# A minibinder against a Streptomyces zinc ribbon protein

The target is a zinc ribbon domain-containing protein from Streptomyces, possibly a single domain of the full protein.

Target sequence: MGGGSRGKRPHTTFLGGIFSCPYCGKGMTGSGSGSARGLMYRCRTRSAYGKDACPGVVVRAPRMDAAVEAMWLSHVLALEHGSPGLDAIVRRWAVFHDVEKEQRRKEVMAGLDAARARRDKLEHDFYVEGMLSEDRFKTLAAEQSAVIESLDLEAAELAREADLSVFFADGEALADAWAESTLADRRMLLGCVLKSLTIVPARFPGDRTPILGRVVPQWVA

The site centres on a helix running through target residues R63 to A78, with a patch of alanines at A66, A67 and A70. Around it lie R60, an acidic stretch from D170 to D176, and the segment from P210 to P217.

The binder is a helical miniprotein of 86 residues with a long aspartate-rich loop.

Starting sequence: SVTIEELSPKELDLLMMVVYILIKAYDDDDDDDDDDDDDGVSVKDSIIEVFEKNSSYPRIKELVESLDIDELRELAEEYARRRERR

In silico complex, binder last:
Amino acid sequence: MGGGSRGKRPHTTFLGGIFSCPYCGKGMTGSGSGSARGLMYRCRTRSAYGKDACPGVVVRAPRMDAAVEAMWLSHVLALEHGSPGLDAIVRRWAVFHDVEKEQRRKEVMAGLDAARARRDKLEHDFYVEGMLSEDRFKTLAAEQSAVIESLDLEAAELAREADLSVFFADGEALADAWAESTLADRRMLLGCVLKSLTIVPARFPGDRTPILGRVVPQWVA
Amino acid sequence: SVTIEELSPKELDLLMMVVYILIKAYDDDDDDDDDDDDDGVSVKDSIIEVFEKNSSYPRIKELVESLDIDELRELAEEYARRRERR
Repeated sequence: MGGGSRGKRPHTTFLGGIFSCPYCGKGMTGSGSGSARGLMYRCRTRSAYGKDACPGVVVRAPRMDAAVEAMWLSHVLALEHGSPGLDAIVRRWAVFHDVEKEQRRKEVMAGLDAARARRDKLEHDFYVEGMLSEDRFKTLAAEQSAVIESLDLEAAELAREADLSVFFADGEALADAWAESTLADRRMLLGCVLKSLTIVPARFPGDRTPILGRVVPQWVA
Repeated sequence: SVTIEELSPKELDLLMMVVYILIKAYDDDDDDDDDDDDDGVSVKDSIIEVFEKNSSYPRIKELVESLDIDELRELAEEYARRRERR
């Protein structure tokens, strides 16, 4: 009985929950089949409650995802080297990683406390209680010292702040970072710089406005 | 008119990345057979729109407007070679 679901299902779409419906303001749902139709973004309100609740919109995901990715990259790379805008994006990227680093820092600090407590107990058991041979004490104390050293090094690395401003100001470096990013990382990165992303409704049936002509971003920086 | 040689390295990198991203997505998308009336105009319009939305690089937009789809595909292929295997 492995217990219930342990994590949430991985996100399967780039923009699901990030797009907002222009009519009701609610997030749009990414949905698709394993079939040849591909993924779509649809207004959740219309899907759940019908046209009378919300006229809704639907768009195909593959071309929209690429267009939004391109728009995002163009925005980020247009920020000047050393500009306040680029620095703000770098700091927000670091804040997302800082949250994860903070959890790891807590784990490392707890491990240091435990290892130091074990060393203190070893010293007490040897010097005060006489419960250990000298050879056994030396062995166990060396093991704890190695653990403490390793954790101290990791704590120092976690305290270091990376300066990524050069990294994002160079298109090759950004492309490398993006290529190595997971879908979850990419979604988080979008959220660092986009306050909202809304689709403009088609002007009329069959409107062939280029994909981004129907997208209204609100940038944080 | 603007030529590729007039772009800075940063401008060229941005152009090539955007062209690659959109052409690959349009080529992989099967909403039509092999070409939604894909005479190349619709993907080119999408590329132009990226630089419409971001006016920081007006020379890139002007250059893209002057290129045909075959030239844009060559840029995408060059970018792919620079990135090597993905």

All structures and outcomes here are computed predictions, not measurements. Each mutant is compared with the parent sequence, the best design up to that point. Mutations always refer to the binder.

## The binder's first helix against the target's central helix

Y26I+Y79V comes out far behind in the prediction. In the parent, binder Y26 rests against target R63, while Y79 only grazes target A175. The mutant has no reliable docked position, and this comparison cannot divide the loss between its mutations.

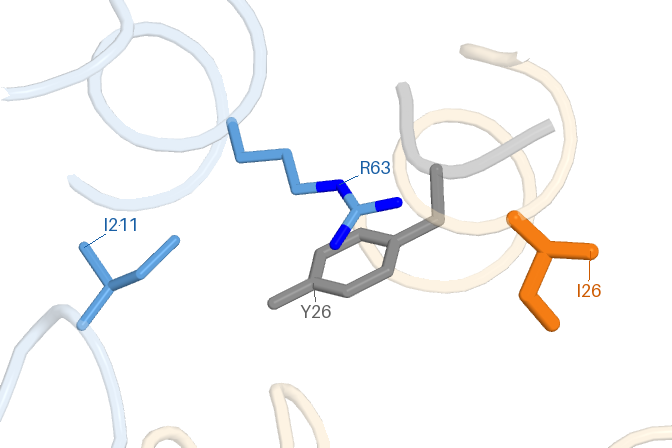
Y26I overlaid on the parent's pose near target R63 and I211, with the old side chain gray, the new one orange and target residues blue. Throughout, dashed lines are the polar contacts of just the one model drawn; the text counts only contacts that most of the models share.

L22N+R86L also underperforms badly in silico. Binder L22 covers the target's alanine patch, whereas R86 has no steady partner. No convincing complex forms in the model, plausibly because asparagine brings a polar amide to methyl groups that cannot hydrogen-bond with it, though R86L may contribute.

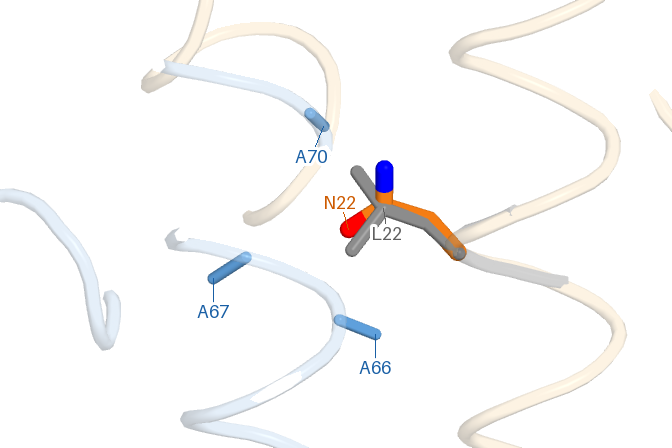
L22N overlaid on the parent's pose beside target A66, A67 and A70.

With Y26I alone, computed binding drops sharply. Isoleucine hardly reaches target R63, and binder L22 and D29 lose their packing against target A67 and R63, respectively. A broad tyrosine ring probably supports the long arginine better than a short, branched side chain. This mutation could by itself explain the earlier Y26I+Y79V result.

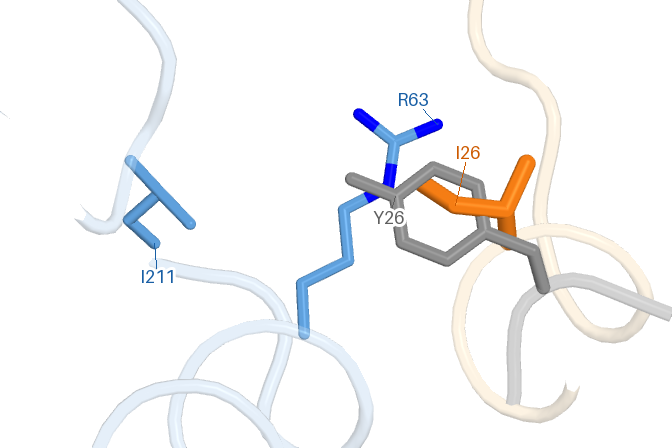
Y26I with target R63 and I211.

I21V+R86K is expected to hurt. Binder V21 still touches target A66 and E69, as isoleucine does, and K86 gains salt bridges to target E172 and D176. The contacts do not explain the decline, although the smaller valine may fill its space less well.

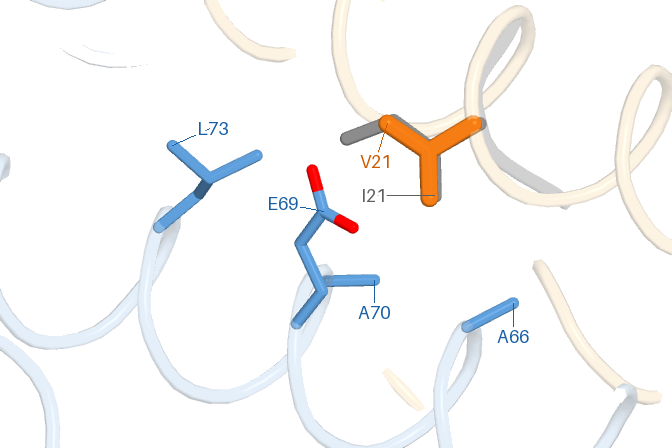
I21V among target A66, E69, A70 and L73.

## Polar contacts around the central helix

For F51M+N54D, computed binding falls a long way. In the parent, binder N54 hydrogen-bonds to target S74, including its backbone, while F51 makes no lasting target contact. The mutant cannot be placed with confidence. Aspartate lacks the amide's hydrogen-bond donor, but replacing F51 might also disturb the binder's own fold.

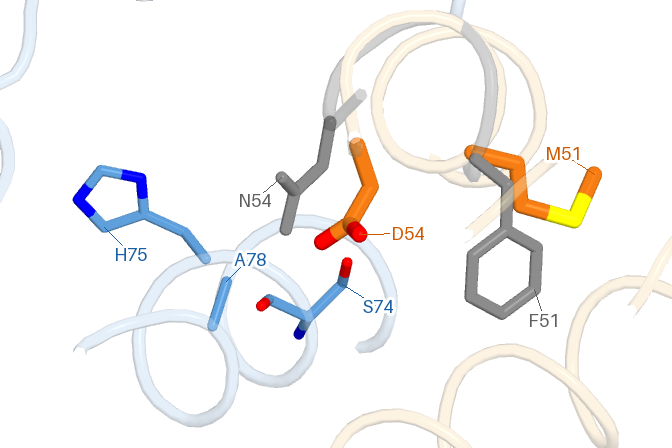
N54D and F51M overlaid on the parent's pose near target S74, H75 and A78.

K10M+L22V finishes far behind in the prediction, without a dependable pose. Binder K10 lies against target L77 and hydrogen-bonds to its backbone, which methionine's side chain cannot do in the same way. Valine offers less reach than L22 across the target's alanines and suits a helix less well. Either change could be responsible.

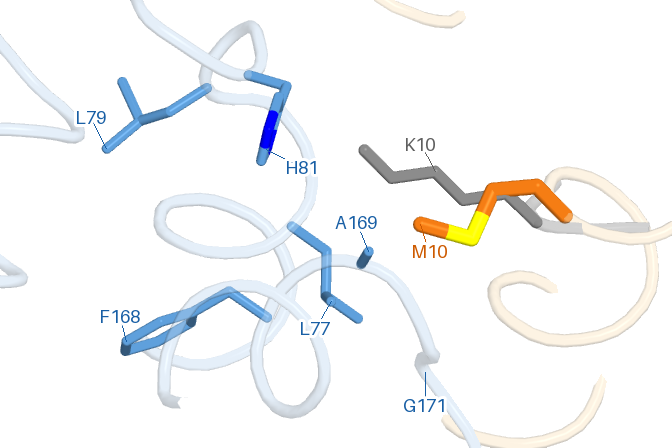
K10M near target L77, F168, A169 and G171.

E49D+K53N underperforms in silico. Binder D49 stays against target P210 and L212 and adds backbone hydrogen bonds to L212 and G213. Shortening binder K53, however, removes its bonds to the backbone of target L212 and V215 and most of its packing on L212. The new bonds may not make up for the lysine's lost reach.

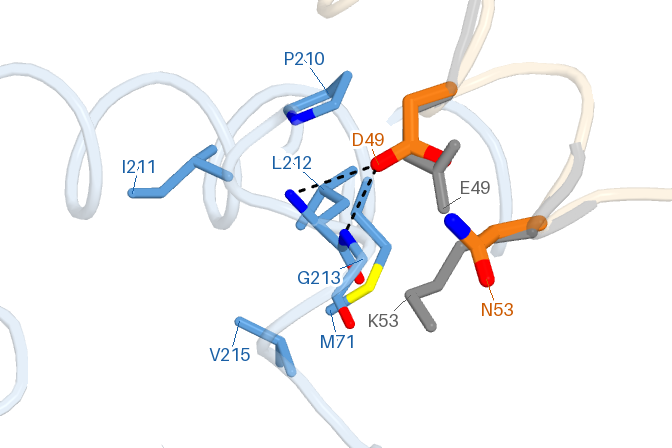
E49D and K53N beside target P210, L212, G213 and V215.

D29W+N54S is expected to hurt severely. Binder D29 forms salt bridges with target R60 and R63, and tryptophan trades these for packing on P62. Binder S54 keeps a hydrogen bond to target S74 but loses the one to its backbone. Lost charge pairing is a plausible cause, although the mutations are not separated.

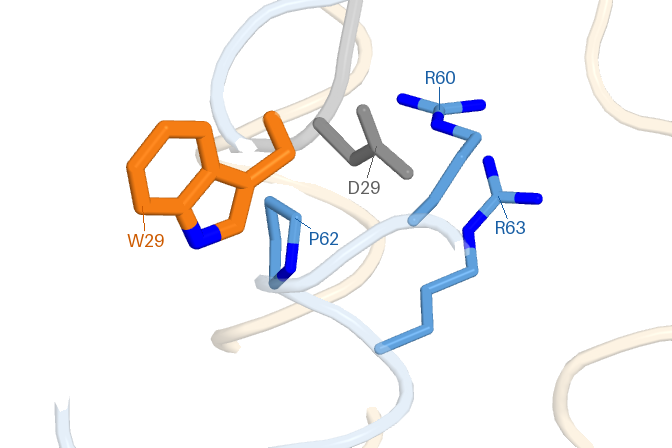
D29W with target R60, P62 and R63.

## The binder's N-terminal end and the target's acidic stretch

D13E+R86E comes out behind in the prediction. Binder D13 sits near the like-charged target D170, and in the mutant neither glutamate finds a steady partner. The contacts offer little explanation, but the pair keeps one acid and adds another, which may be unfavorable near this negative surface.

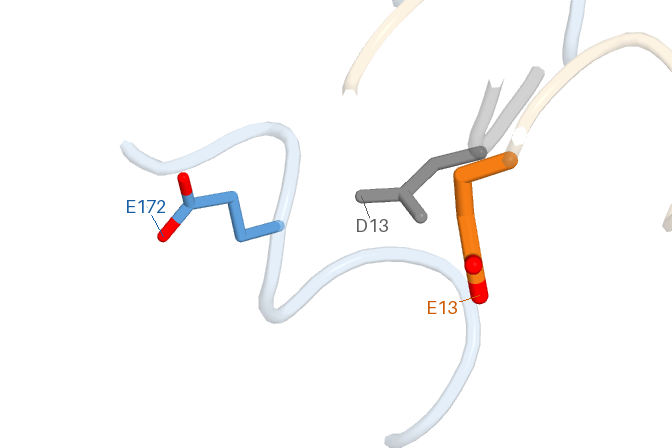
D13E near target E172.

With D13F+M17K, computed binding goes up, and this mutant becomes the parent sequence. Binder F13 replaces the acid near target D170 with a ring lying against G171, E172 and A175. Binder residue 17, now lysine, moves from target A175 to L73. The pose shifts as well, bringing binder L14 onto target L73 and binder D37 onto target I211. Relief of charge repulsion is a reasonable inference, but neither mutation can take sole credit.

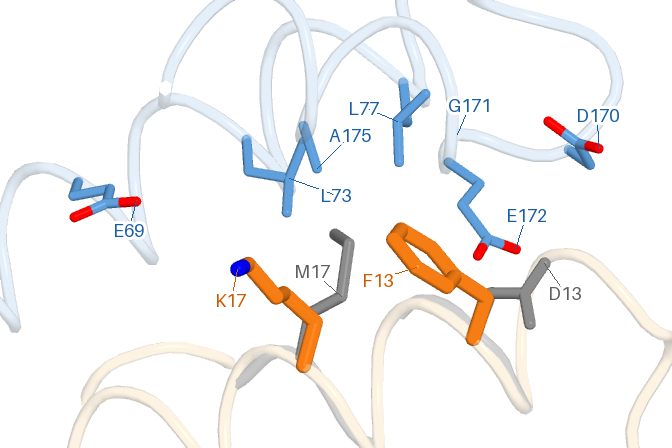
D13F and M17K with target L73, D170, G171, E172 and A175.

K10Y+K17L underperforms the new parent by a wide margin in silico, and its docking is uncertain. It removes the lysines that hydrogen-bond to target L77 and lean on target L73. Losing positive charge near the acidic stretch may matter, as may the bulk of tyrosine.

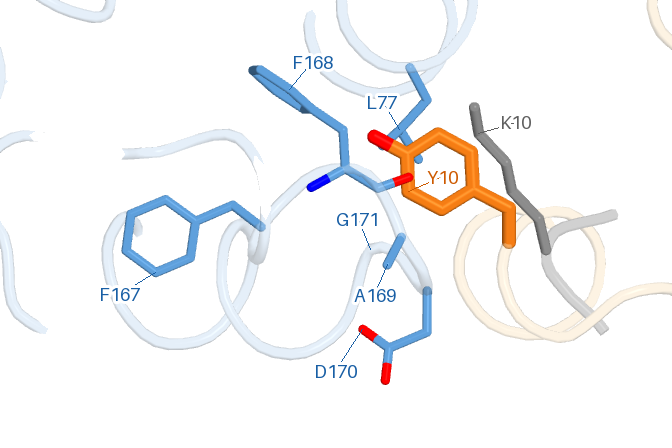
K10Y overlaid on the parent's pose near target L77, F168, D170 and G171.

S1Q leaves computed binding about level and is not kept. Neither residue at the binder's tip engages the target steadily, and the loss of contact between binder D37 and target I211 has no evident cost.

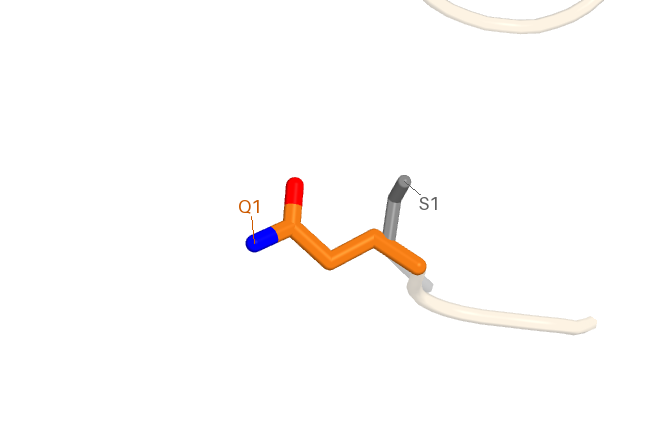
S1Q, with no target residue close enough to be drawn.

## The rim of the interface

E49I outperforms the parent in silico and is carried forward. Isoleucine touches the same target residues as glutamate, L212 and G213, while binder F13 gains contact with target L77 and binder V50 with target A67. A hydrocarbon side chain probably suits this leucine and glycine surface, where a carboxylate sheds water without finding an opposite charge.

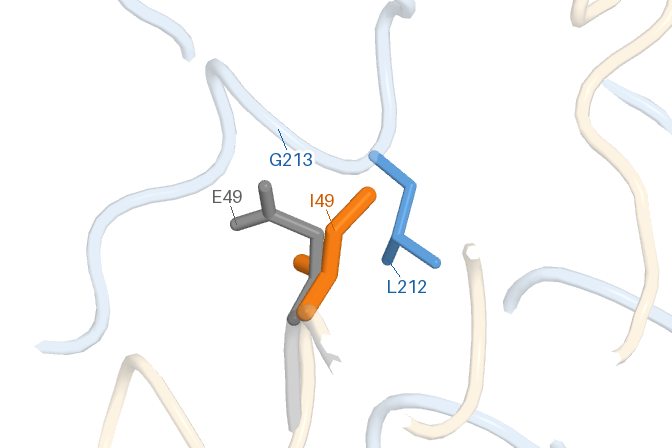
E49I against target L212 and G213.

F13L+D34S comes out roughly even in the prediction, so the parent stays. Leucine loses the ring's contacts with target L77, G171 and E172, and binder R83 loses its salt bridges to target E172 and D176. Meanwhile binder S34, in place of an unengaged aspartate, hydrogen-bonds to target R60. Gains and losses may cancel, or each may be minor.

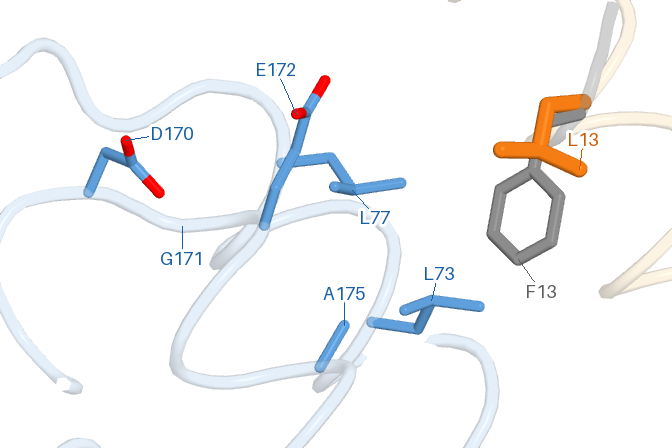
F13L near target L73, L77, G171 and E172.

D31Y is expected neither to help nor to hurt, and is set aside. In the current parent, binder D31 only brushes target R60, whereas tyrosine lies against it. Added contact from this probably flexible loop seems to be worth little.

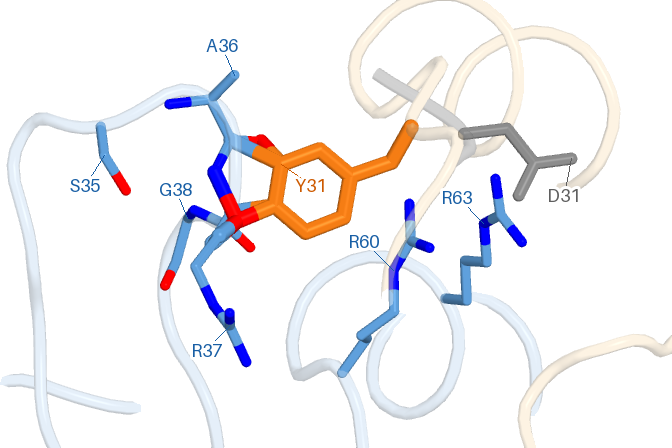
D31Y near target R37, R60 and R63.

Computed binding holds about steady with N54F, which is not adopted. Binder residue 54 exchanges its hydrogen bonds to target S74 for packing against M71 and P217. Those bonds therefore appear replaceable in this parent. The earlier aspartate and serine mutants offer no such packing, but each also carries another mutation.

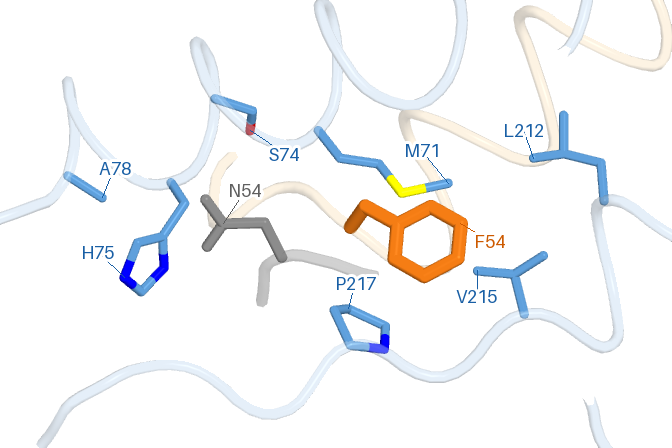
N54F among target M71, S74, V215 and P217.

F13S performs much like the parent in silico and is not retained. Serine gives up the ring's packing and only skims target E172. Binder K17 gains a salt bridge to E172, while binder R83 loses its bridges to E172 and D176. The ring is thus dispensable in the model, suggesting that the gain from D13F+M17K owes more to removing the acid, adding the lysine, or both.

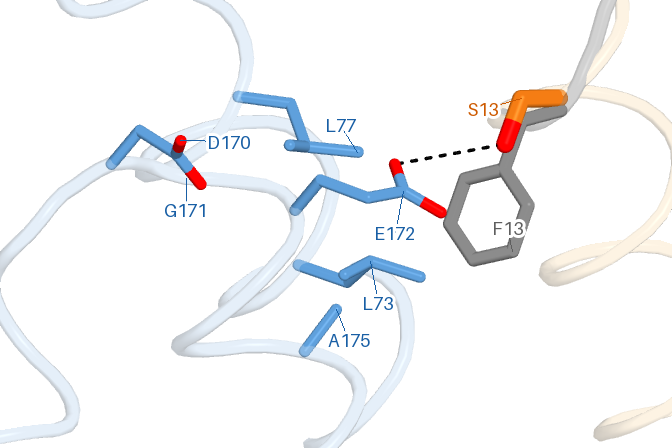
F13S near target L77, D170, G171 and E172.

## The interface as a whole

The best design carries D13F+M17K+E49I. It comes out far ahead of the starting design in the prediction, with a confidently modelled interface.

Final sequence: SVTIEELSPKELFLLMKVVYILIKAYDDDDDDDDDDDDDGVSVKDSIIIVFEKNSSYPRIKELVESLDIDELRELAEEYARRRERR

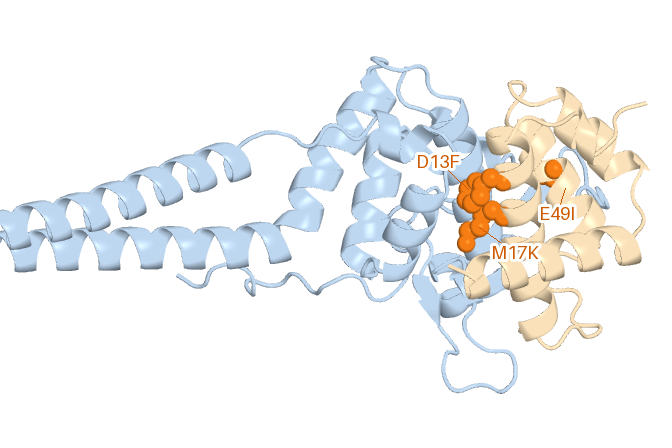
The final complex, with the target pale blue, the binder pale orange and side chains that differ from the start as orange spheres.

The predictions favor a nonpolar core along the target's central helix, supplied by binder L14, V18, I21, L22 and V50. The clearest single-mutation evidence supports tyrosine over isoleucine at binder position 26, against target R63, and isoleucine over glutamate at position 49, against target L212 and G213.

Around this core, they favor matching charges: binder D29 facing target R60 and R63, and an uncharged residue 13 with K17 near the acidic stretch. Long lysines at binder positions 10 and 53 reach the target's backbone. These preferences rest largely on paired mutations and are less certain. Binder position 54 accepts either a hydrogen-bonding amide or an aromatic ring, and positions 1 and 31 tolerate the changes tried.

The predictions argue against acids near target D170 to D176, smaller or polar side chains over the alanine patch, and shortening residues that reach the target's backbone. An extra contact is not enough by itself, since several mutants gain one with no rise in computed binding.